# Substitutions in a minibinder directed at the rat immunoglobulin mu Fc receptor

The starting design is a 90-residue minibinder that sets two helices against a surface made largely of loops on its target, the Ig-like domain of the immunoglobulin mu Fc receptor from Rattus norvegicus. All structures and binding effects described here are computed, not measured.

Target sequence: RLEVELGGSVFIECPLPQTHVRMYLCRQMTNPAICATVVSNIFVKKEYKRRVTLKPSLNKKLFLVEMTQLTKDDEGIYACGVGTNTDLGKTQKVTLNV

Starting design: SSEEEEEAEKALAIVKQLIRIFKKEYREEGEDKLDPEAVDRFANVMKQLFGEDIVAPLHKKMKKALKKGETLDLILEDFENELEKLLAQQ

The predicted pose of the binder on its target:
């Protein structure tokens, strides 16, 4: 769904229908039942530090996740939304190709 | 009113659950450092849920604890406990 050049950047628009304690982006692992957190409103996984940011836009009812300095290792399926990583009814899935 | 208190209790239960997720994430990474902007964003969300009067003193306490170098686990645990106390006074 999202195509980006090596070393480029992407913005992922994630639903924020109402104020929530936890906003996140996670990455689907080899086991598709596992989505490992990349970033949340107070957490950034070490390997993504300094190149992934999460910014709410409350007036637009969404939050943005920016990923920069993209490499082939970043290719995969991501999910984002509010609540827990396994709350499938409230998540948006994004496929990233680099 | 009793309806407002019930809503606050439901919101507190959700907050407690998600704080456990935040703590688990930091433990798995071995990171215990928050940046000040993340604290401000968290507090702003809490103010929208519980009101500025309740959350503002807790927000100050979180920032002070961060400057003192307290761990994320302790900062979030203290926030949760203090919030629960303040809501019980309603």
């Amino acid at each position: 769904r999202l195509e980006v050049e090596l070393g480029g950047s992407v913005f992922i628009e994630c639903p924020l229908p109402q104020t929530h304690v936890r906003m996140y982006l996670c990455r689907q692992m080899t086991n598709p039942a596992i989505c490992a957190t990349v970033v949340s409103n107070i957490f950034v996984k070490k390997e993504y530090k300094r190149r992934v940011t999460l910014k709410p836009s409350l007036n637009k009812k969404l939050f943005l996740v920016e990923m920069t300095q993209l490499t082939k290792d970043d290719e995969g399926i991501y999910a984002c939304g509010v609540g827990t990583n396994t709350d499938l009814g409230k998540t948006q899935k994004v496929t990233l190709n680099v | 009113s009793s309806e407002e208190e019930e809503e606050a209790e439901k919101a507190l239960a959700i907050v407690k659950q998600l704080i456990r997720i935040f703590k688990k994430e930091y433990r798995e990474e071995g990171e215990d450092k928050l940046d000040p902007e993340a604290v401000d964003r968290f507090a702003n969300v809490m103010k929208q849920l519980f009101g500025e009067d309740i959350v503002a003193p807790l927000h100050k306490k979180m920032k002070k604890a961060l400057k003192k170098g307290e761990t994320l686990d302790l900062i979030l645990e203290d926030f949760e406990n203090e919030l629960e106390k303040l809501l019980a006074q309603q």

On binder helix 1, Leu18, Ile21 and Phe22 gather around target Arg22, while Glu25 forms a salt bridge with that arginine and a hydrogen bond to target Thr37. Binder Tyr26 and Glu29 lie against target Phe43, and Glu29 and the loop residue Glu31 between them reach target Lys45, Lys46 and Lys49. Binder helix 2 covers target Ile42 with Ala38 and Phe42, and target Val21 with Val45 and Met46. Each design below alters the best binder so far, called the reference.

(1) Aspartate in place of Glu29, in helix 1, produces tighter predicted binding. The shorter side chain keeps the salt bridge to target Lys45 and the hydrogen bond to the backbone of target Lys46. It trades contact with target Phe43 for packing against both lysines, and the binder backbone adds a hydrogen bond to Lys46. Elsewhere, binder Asp35 pairs with target Lys49 and binder Arg41 meets target Ile42. A shorter acid may let the helix sit closer. This design becomes the reference.

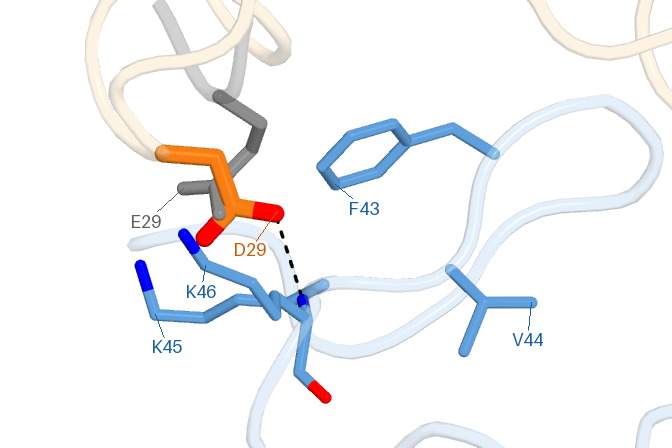
Aspartate (orange) in place of binder Glu29 (gray), with target Phe43, Val44, Lys45 and Lys46 in blue. Each close-up shows one of several predicted models, with close polar atoms joined by dashes; a bond that most other predictions lack is treated as absent in the text.

(2) For tryptophan in place of Ala38, in helix 2, the prediction is essentially no change from the reference. Alanine only grazes target Ile42, whereas tryptophan rests against it and hydrogen-bonds to its backbone. Binder Tyr26, however, loses contact with target Phe43, which may offset the gain. Ala38 is retained.

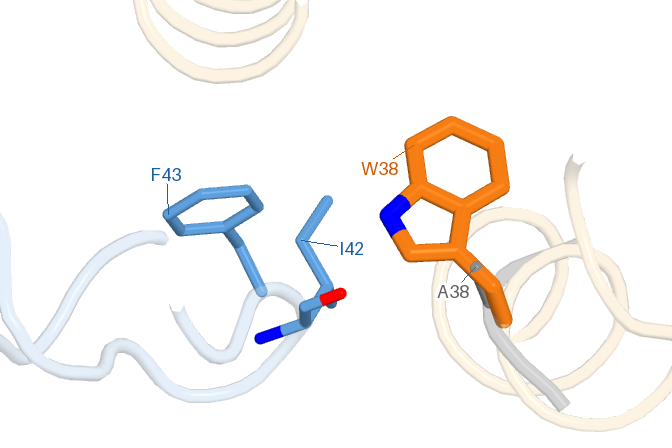
Tryptophan in place of binder Ala38, with target Ile42 and Phe43.

(3) Glutamine in place of Glu31, in the loop, together with tyrosine in place of Phe42, in helix 2, has a neutral influence on predicted binding. Gln31 exchanges a salt bridge with target Lys46 for simple contact, and hydrogen-bonds to target Lys49 and the backbone of target Val44. Tyr42 lies more fully against target Ile42. The pose shifts, with neighboring contacts both made and broken, and neither substitution is kept.

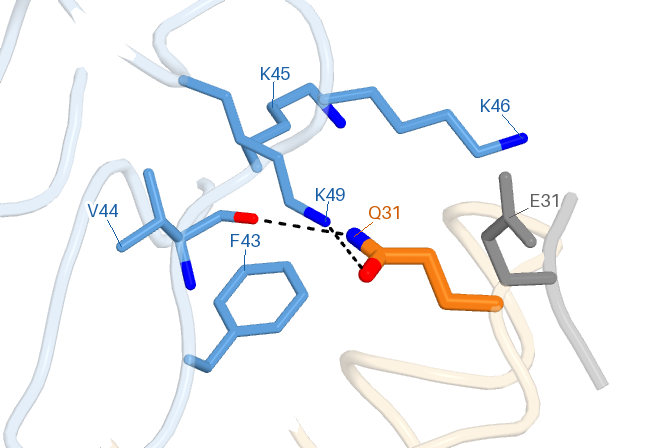
Glutamine in place of binder Glu31, with target Phe43 to Lys46 and Lys49.

(4) If serine goes in place of Asp29, the reference is expected to remain the better binder. No reliable pose emerges for this design. Serine can form hydrogen bonds but has no charge to pair with target Lys45, a plausible reason for the decline.

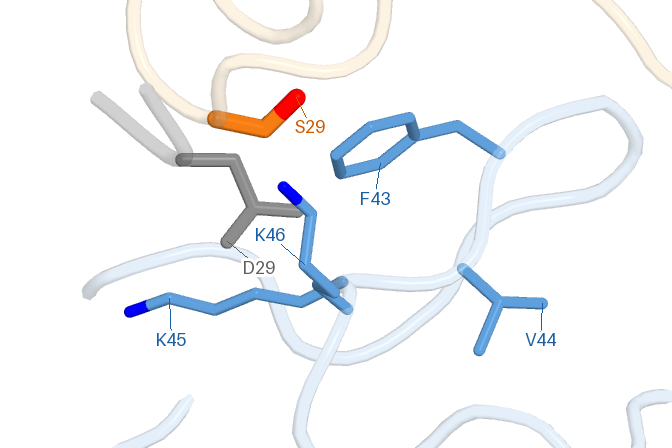
Serine in place of binder Asp29, with target Phe43 to Lys46.

(5) Alanine in place of Val45, in helix 2, leaves predicted binding about unaltered. Valine sits against target Val21, whereas alanine only brushes target Val21 and Asn41. Binder Phe42 gains packing against target Ile42, perhaps in compensation. The reference keeps Val45.

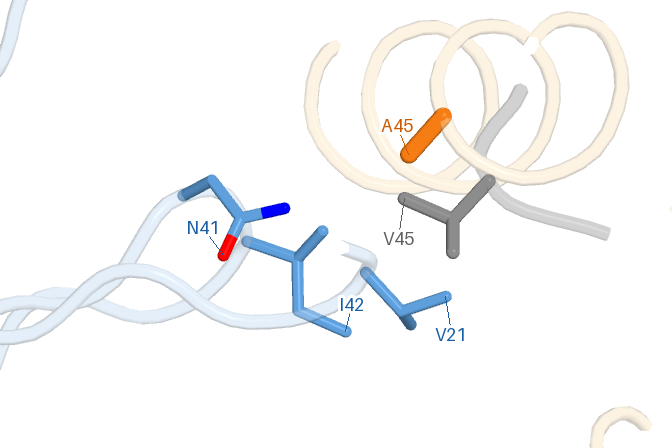
Alanine in place of binder Val45, with target Val21, Asn41 and Ile42.

(6) For aspartate in place of Gln17 and leucine in place of Glu25, both in helix 1, the prediction is a large regression from the reference. Gln17 makes only glancing contact with target Thr84, but Glu25 engages target Arg22, Thr37 and Phe43, and leucine can supply neither its salt bridge nor its hydrogen bond. That loss is the likelier cause, although the design cannot be placed with confidence and does not separate the two substitutions. Both are discarded.

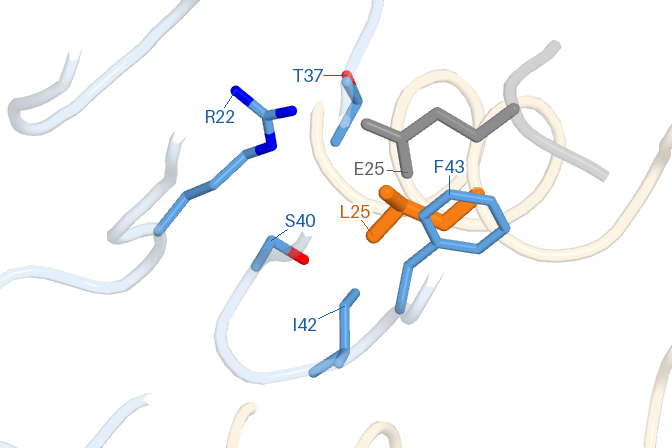
Leucine in place of binder Glu25, overlaid on the reference pose, with target Arg22, Thr37 and Phe43.

(7) Valine in place of Asp29 strongly disfavors predicted binding, and no dependable pose is found. Valine offers no polar side-chain group to target Lys45 or Lys46, and its branching close to the backbone suits helices poorly, so it may carry two penalties. Asp29 stays.

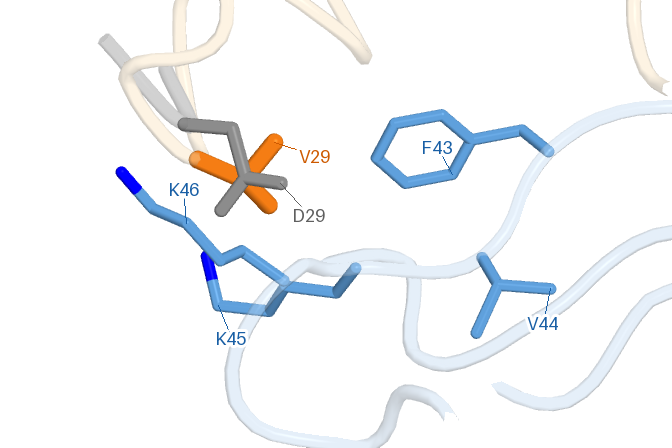
Valine in place of binder Asp29, overlaid on the reference pose, with target Phe43 to Lys46.

(8) With aspartate in place of Glu31, the reference is expected to be matched as a binder. The shorter loop residue loses the salt bridge to target Lys46 and finds no lasting contact, which suggests that this bridge contributes little. The substitution is not carried forward.

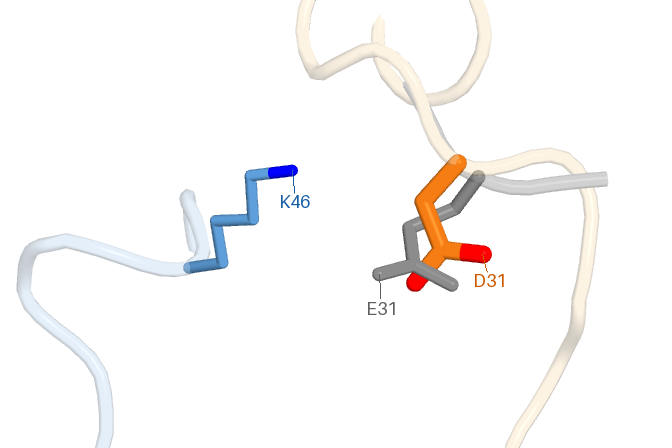
Aspartate in place of binder Glu31, with target Lys46.

(9) Glycine in place of Asp29 produces weaker predicted binding, and the binder's placement is uncertain. Glycine removes the side chain that meets target Lys45 and Lys46, and it may also loosen the helix. The reference stands.

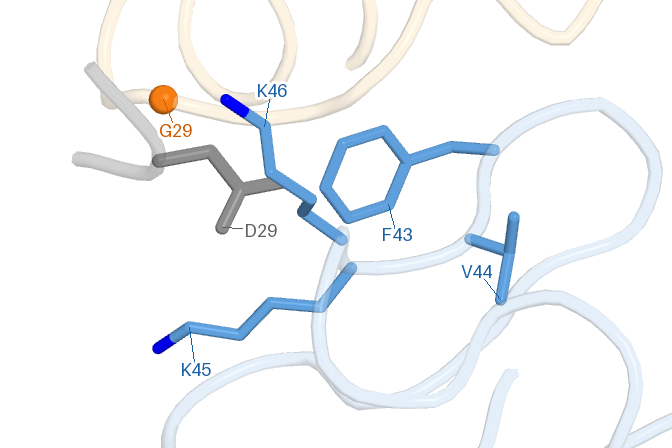
Glycine in place of binder Asp29, with target Phe43 to Lys46.

(10) For glutamine in place of Ala38, the computed result is about level with the reference. Light contact with target Ile42 gives way to a hydrogen bond to the backbone of target Val44, and binder Arg41 gains one to the backbone of target Ser40. Such bonds may do little more than replace bonds to water. Alanine is kept.

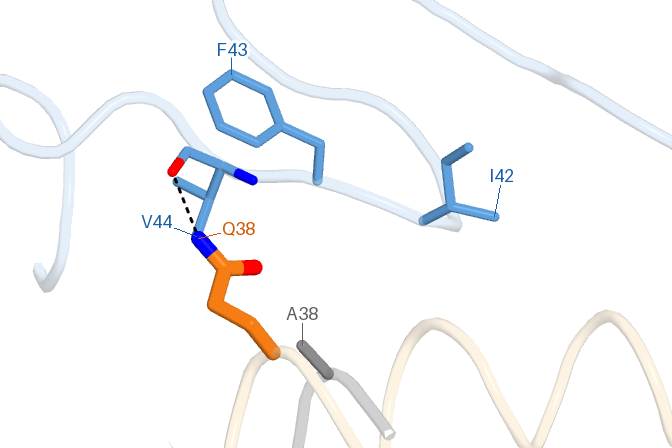
Glutamine in place of binder Ala38, with target Ile42, Phe43 and Val44.

(11) Phenylalanine in place of Tyr26, in helix 1, together with arginine in place of Glu31, favors predicted binding. Phe26 preserves the aromatic contact with target Phe43, while Arg31 replaces the salt bridge to target Lys46 with a hydrogen bond to the backbone of target Val44, a role suited to its long, hydrogen-donating side chain. Binder Asp29 gains contact with target Phe43, and binder Asp35 loses its bridge to target Lys49. Neither substitution can be credited alone, and both enter the new reference.

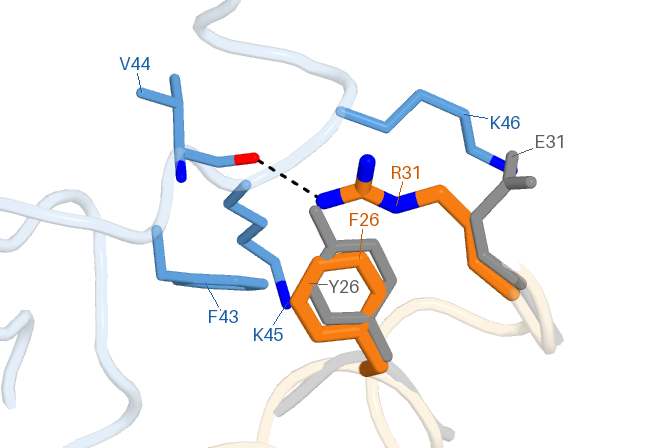
Phenylalanine and arginine in place of binder Tyr26 and Glu31, respectively, with target Phe43 to Lys46.

(12) If alanine now goes in place of Val45, the new reference is predicted to be matched. The residue leaves target Val21 and only skims target Asn41 and Ile42. Binder Leu18 reaches target Ile42, and binder Asp35 and Glu37 both pair with target Lys49, possibly making up for the lost packing. Val45 remains, although its bulk appears dispensable in both backgrounds.

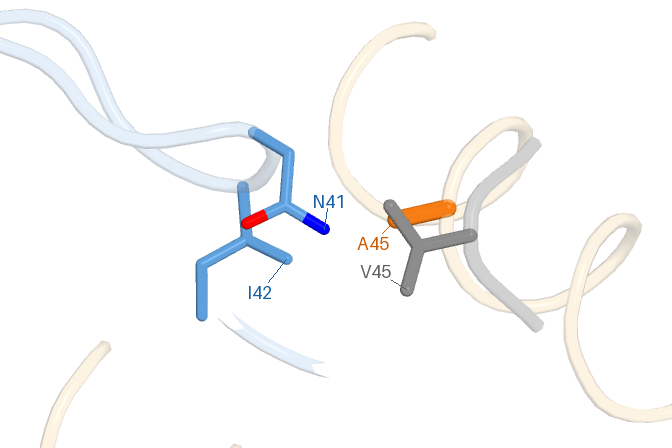
Alanine in place of binder Val45, with the earlier binder overlaid on the new pose beside target Asn41 and Ile42.

(13) Tyrosine in place of Ala38 produces weaker predicted binding. The ring spreads across target Ile42, Phe43 and Val44, where alanine scarcely reaches Ile42, and binder Asp35 regains its bridge to target Lys49. These contacts do not explain the decline, nor does size alone, since tryptophan is tolerated on an earlier reference. Tyrosine is not adopted.

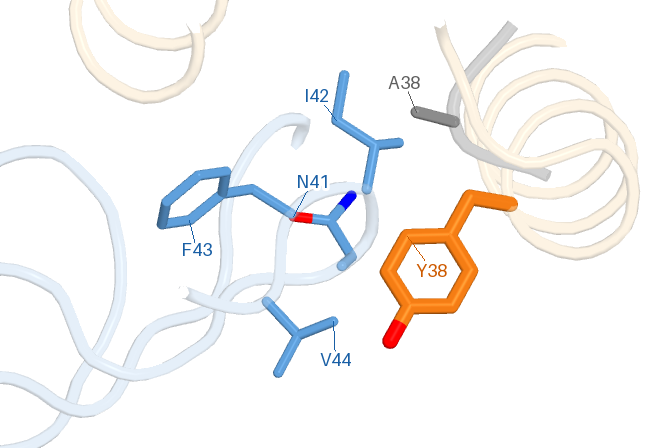
Tyrosine in place of binder Ala38, with target Asn41 to Val44.

(14) For glutamate in place of Asp29, restoring the starting residue, the prediction is a regression from the reference. Both acids touch target Phe43 and Lys45 and hydrogen-bond to the backbone of target Lys46, but glutamate loses the packing against Lys46. With charge unchanged, side-chain length appears to matter, as in design 1. Asp29 is retained.

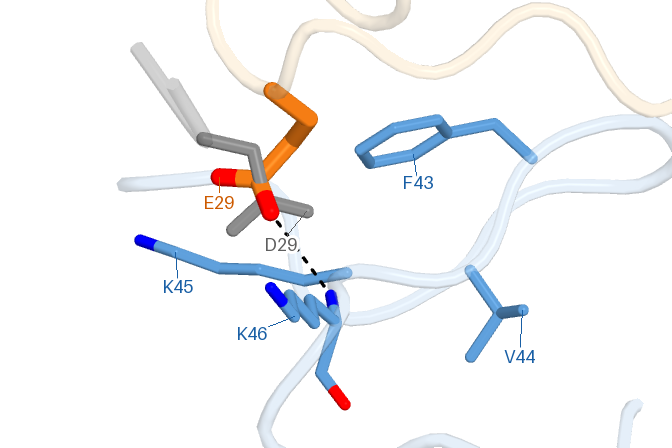
Glutamate in place of binder Asp29, with target Phe43 to Lys46.

(15) Glutamine in place of Glu25 strongly disfavors predicted binding and yields no trustworthy pose. The amide has nearly the same shape as the acid and could still hydrogen-bond to target Thr37, but it cannot form a salt bridge with target Arg22. This points to the charge as the important feature, and Glu25 stays.

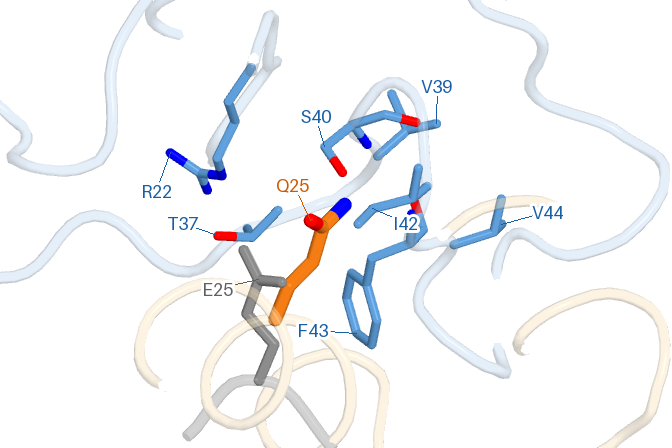
Glutamine in place of binder Glu25, overlaid on the reference pose, with target Arg22, Thr37 and Phe43.

(16) With asparagine in place of Glu25, the reference is expected to remain by far the better binder. The pose is again unresolved. Asparagine is both neutral and shorter, so it lacks the charge for target Arg22 and probably also the reach for target Thr37 and Phe43.

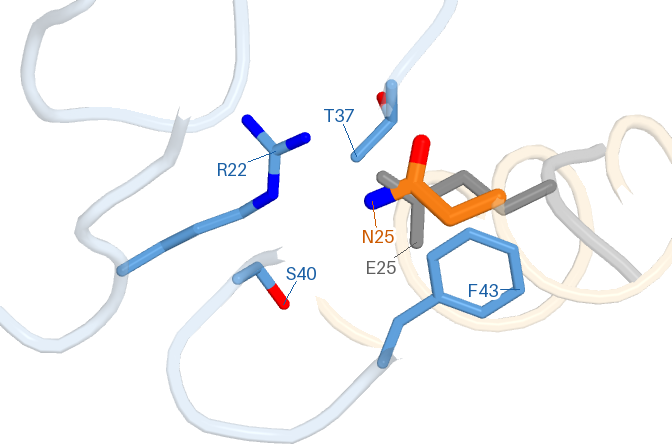
Asparagine in place of binder Glu25, overlaid on the reference pose, with target Arg22, Thr37, Ser40 and Phe43.

(17) Leucine in place of Phe22, in helix 1, produces tighter predicted binding. Both side chains rest against target Ile42, so the contacts do not account for the gain. The smaller, helix-favoring leucine may simply fit there more easily. The substitution is kept.

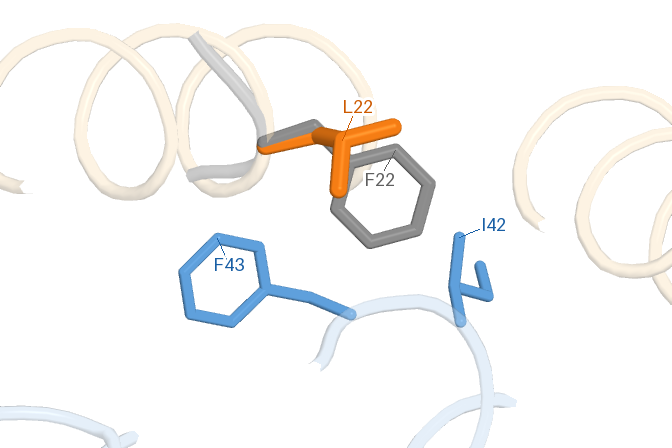
Leucine in place of binder Phe22, with target Ile42 and Phe43.

Design 17 is the best overall, differing from the start by Leu22, Phe26, Asp29 and Arg31. It is predicted to bind far better than the starting design, and its interface is modelled with confidence.

Final design: SSEEEEEAEKALAIVKQLIRILKKEFREDGRDKLDPEAVDRFANVMKQLFGEDIVAPLHKKMKKALKKGETLDLILEDFENELEKLLAQQ

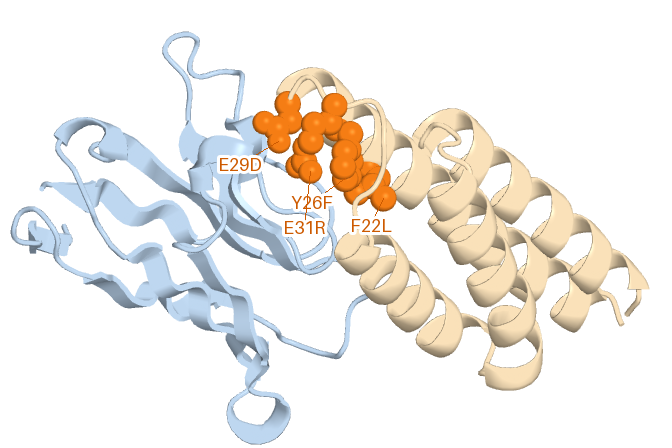
The final complex, with the target in pale blue, the binder in pale orange and the side chains that differ from the start as orange spheres.

The predictions favor a binder with two precisely placed acids on helix 1. Position 25 calls for glutamate, which meets target Arg22 and Thr37, and position 29 for the shorter aspartate, which fits against target Phe43, Lys45 and Lys46. Around them lies mostly nonpolar packing: binder Ile14, Leu18, Val45 and Leu49 against target Val21; binder Leu18 and Ile21 along target Arg22; and binder Leu22, Arg41, Phe42 and Val45 around target Ile42. Leucine is preferred to phenylalanine at binder position 22. Binder Phe26, against target Phe43, and Arg31, bonded to the target backbone, are favored as a pair.

The predictions argue against neutral replacements for Glu25, even close analogues, against lengthening Asp29 or removing its charge, and against tyrosine at binder position 38. Alanine suffices there, and the extra contacts made by the larger residues tried bring no predicted gain in binding.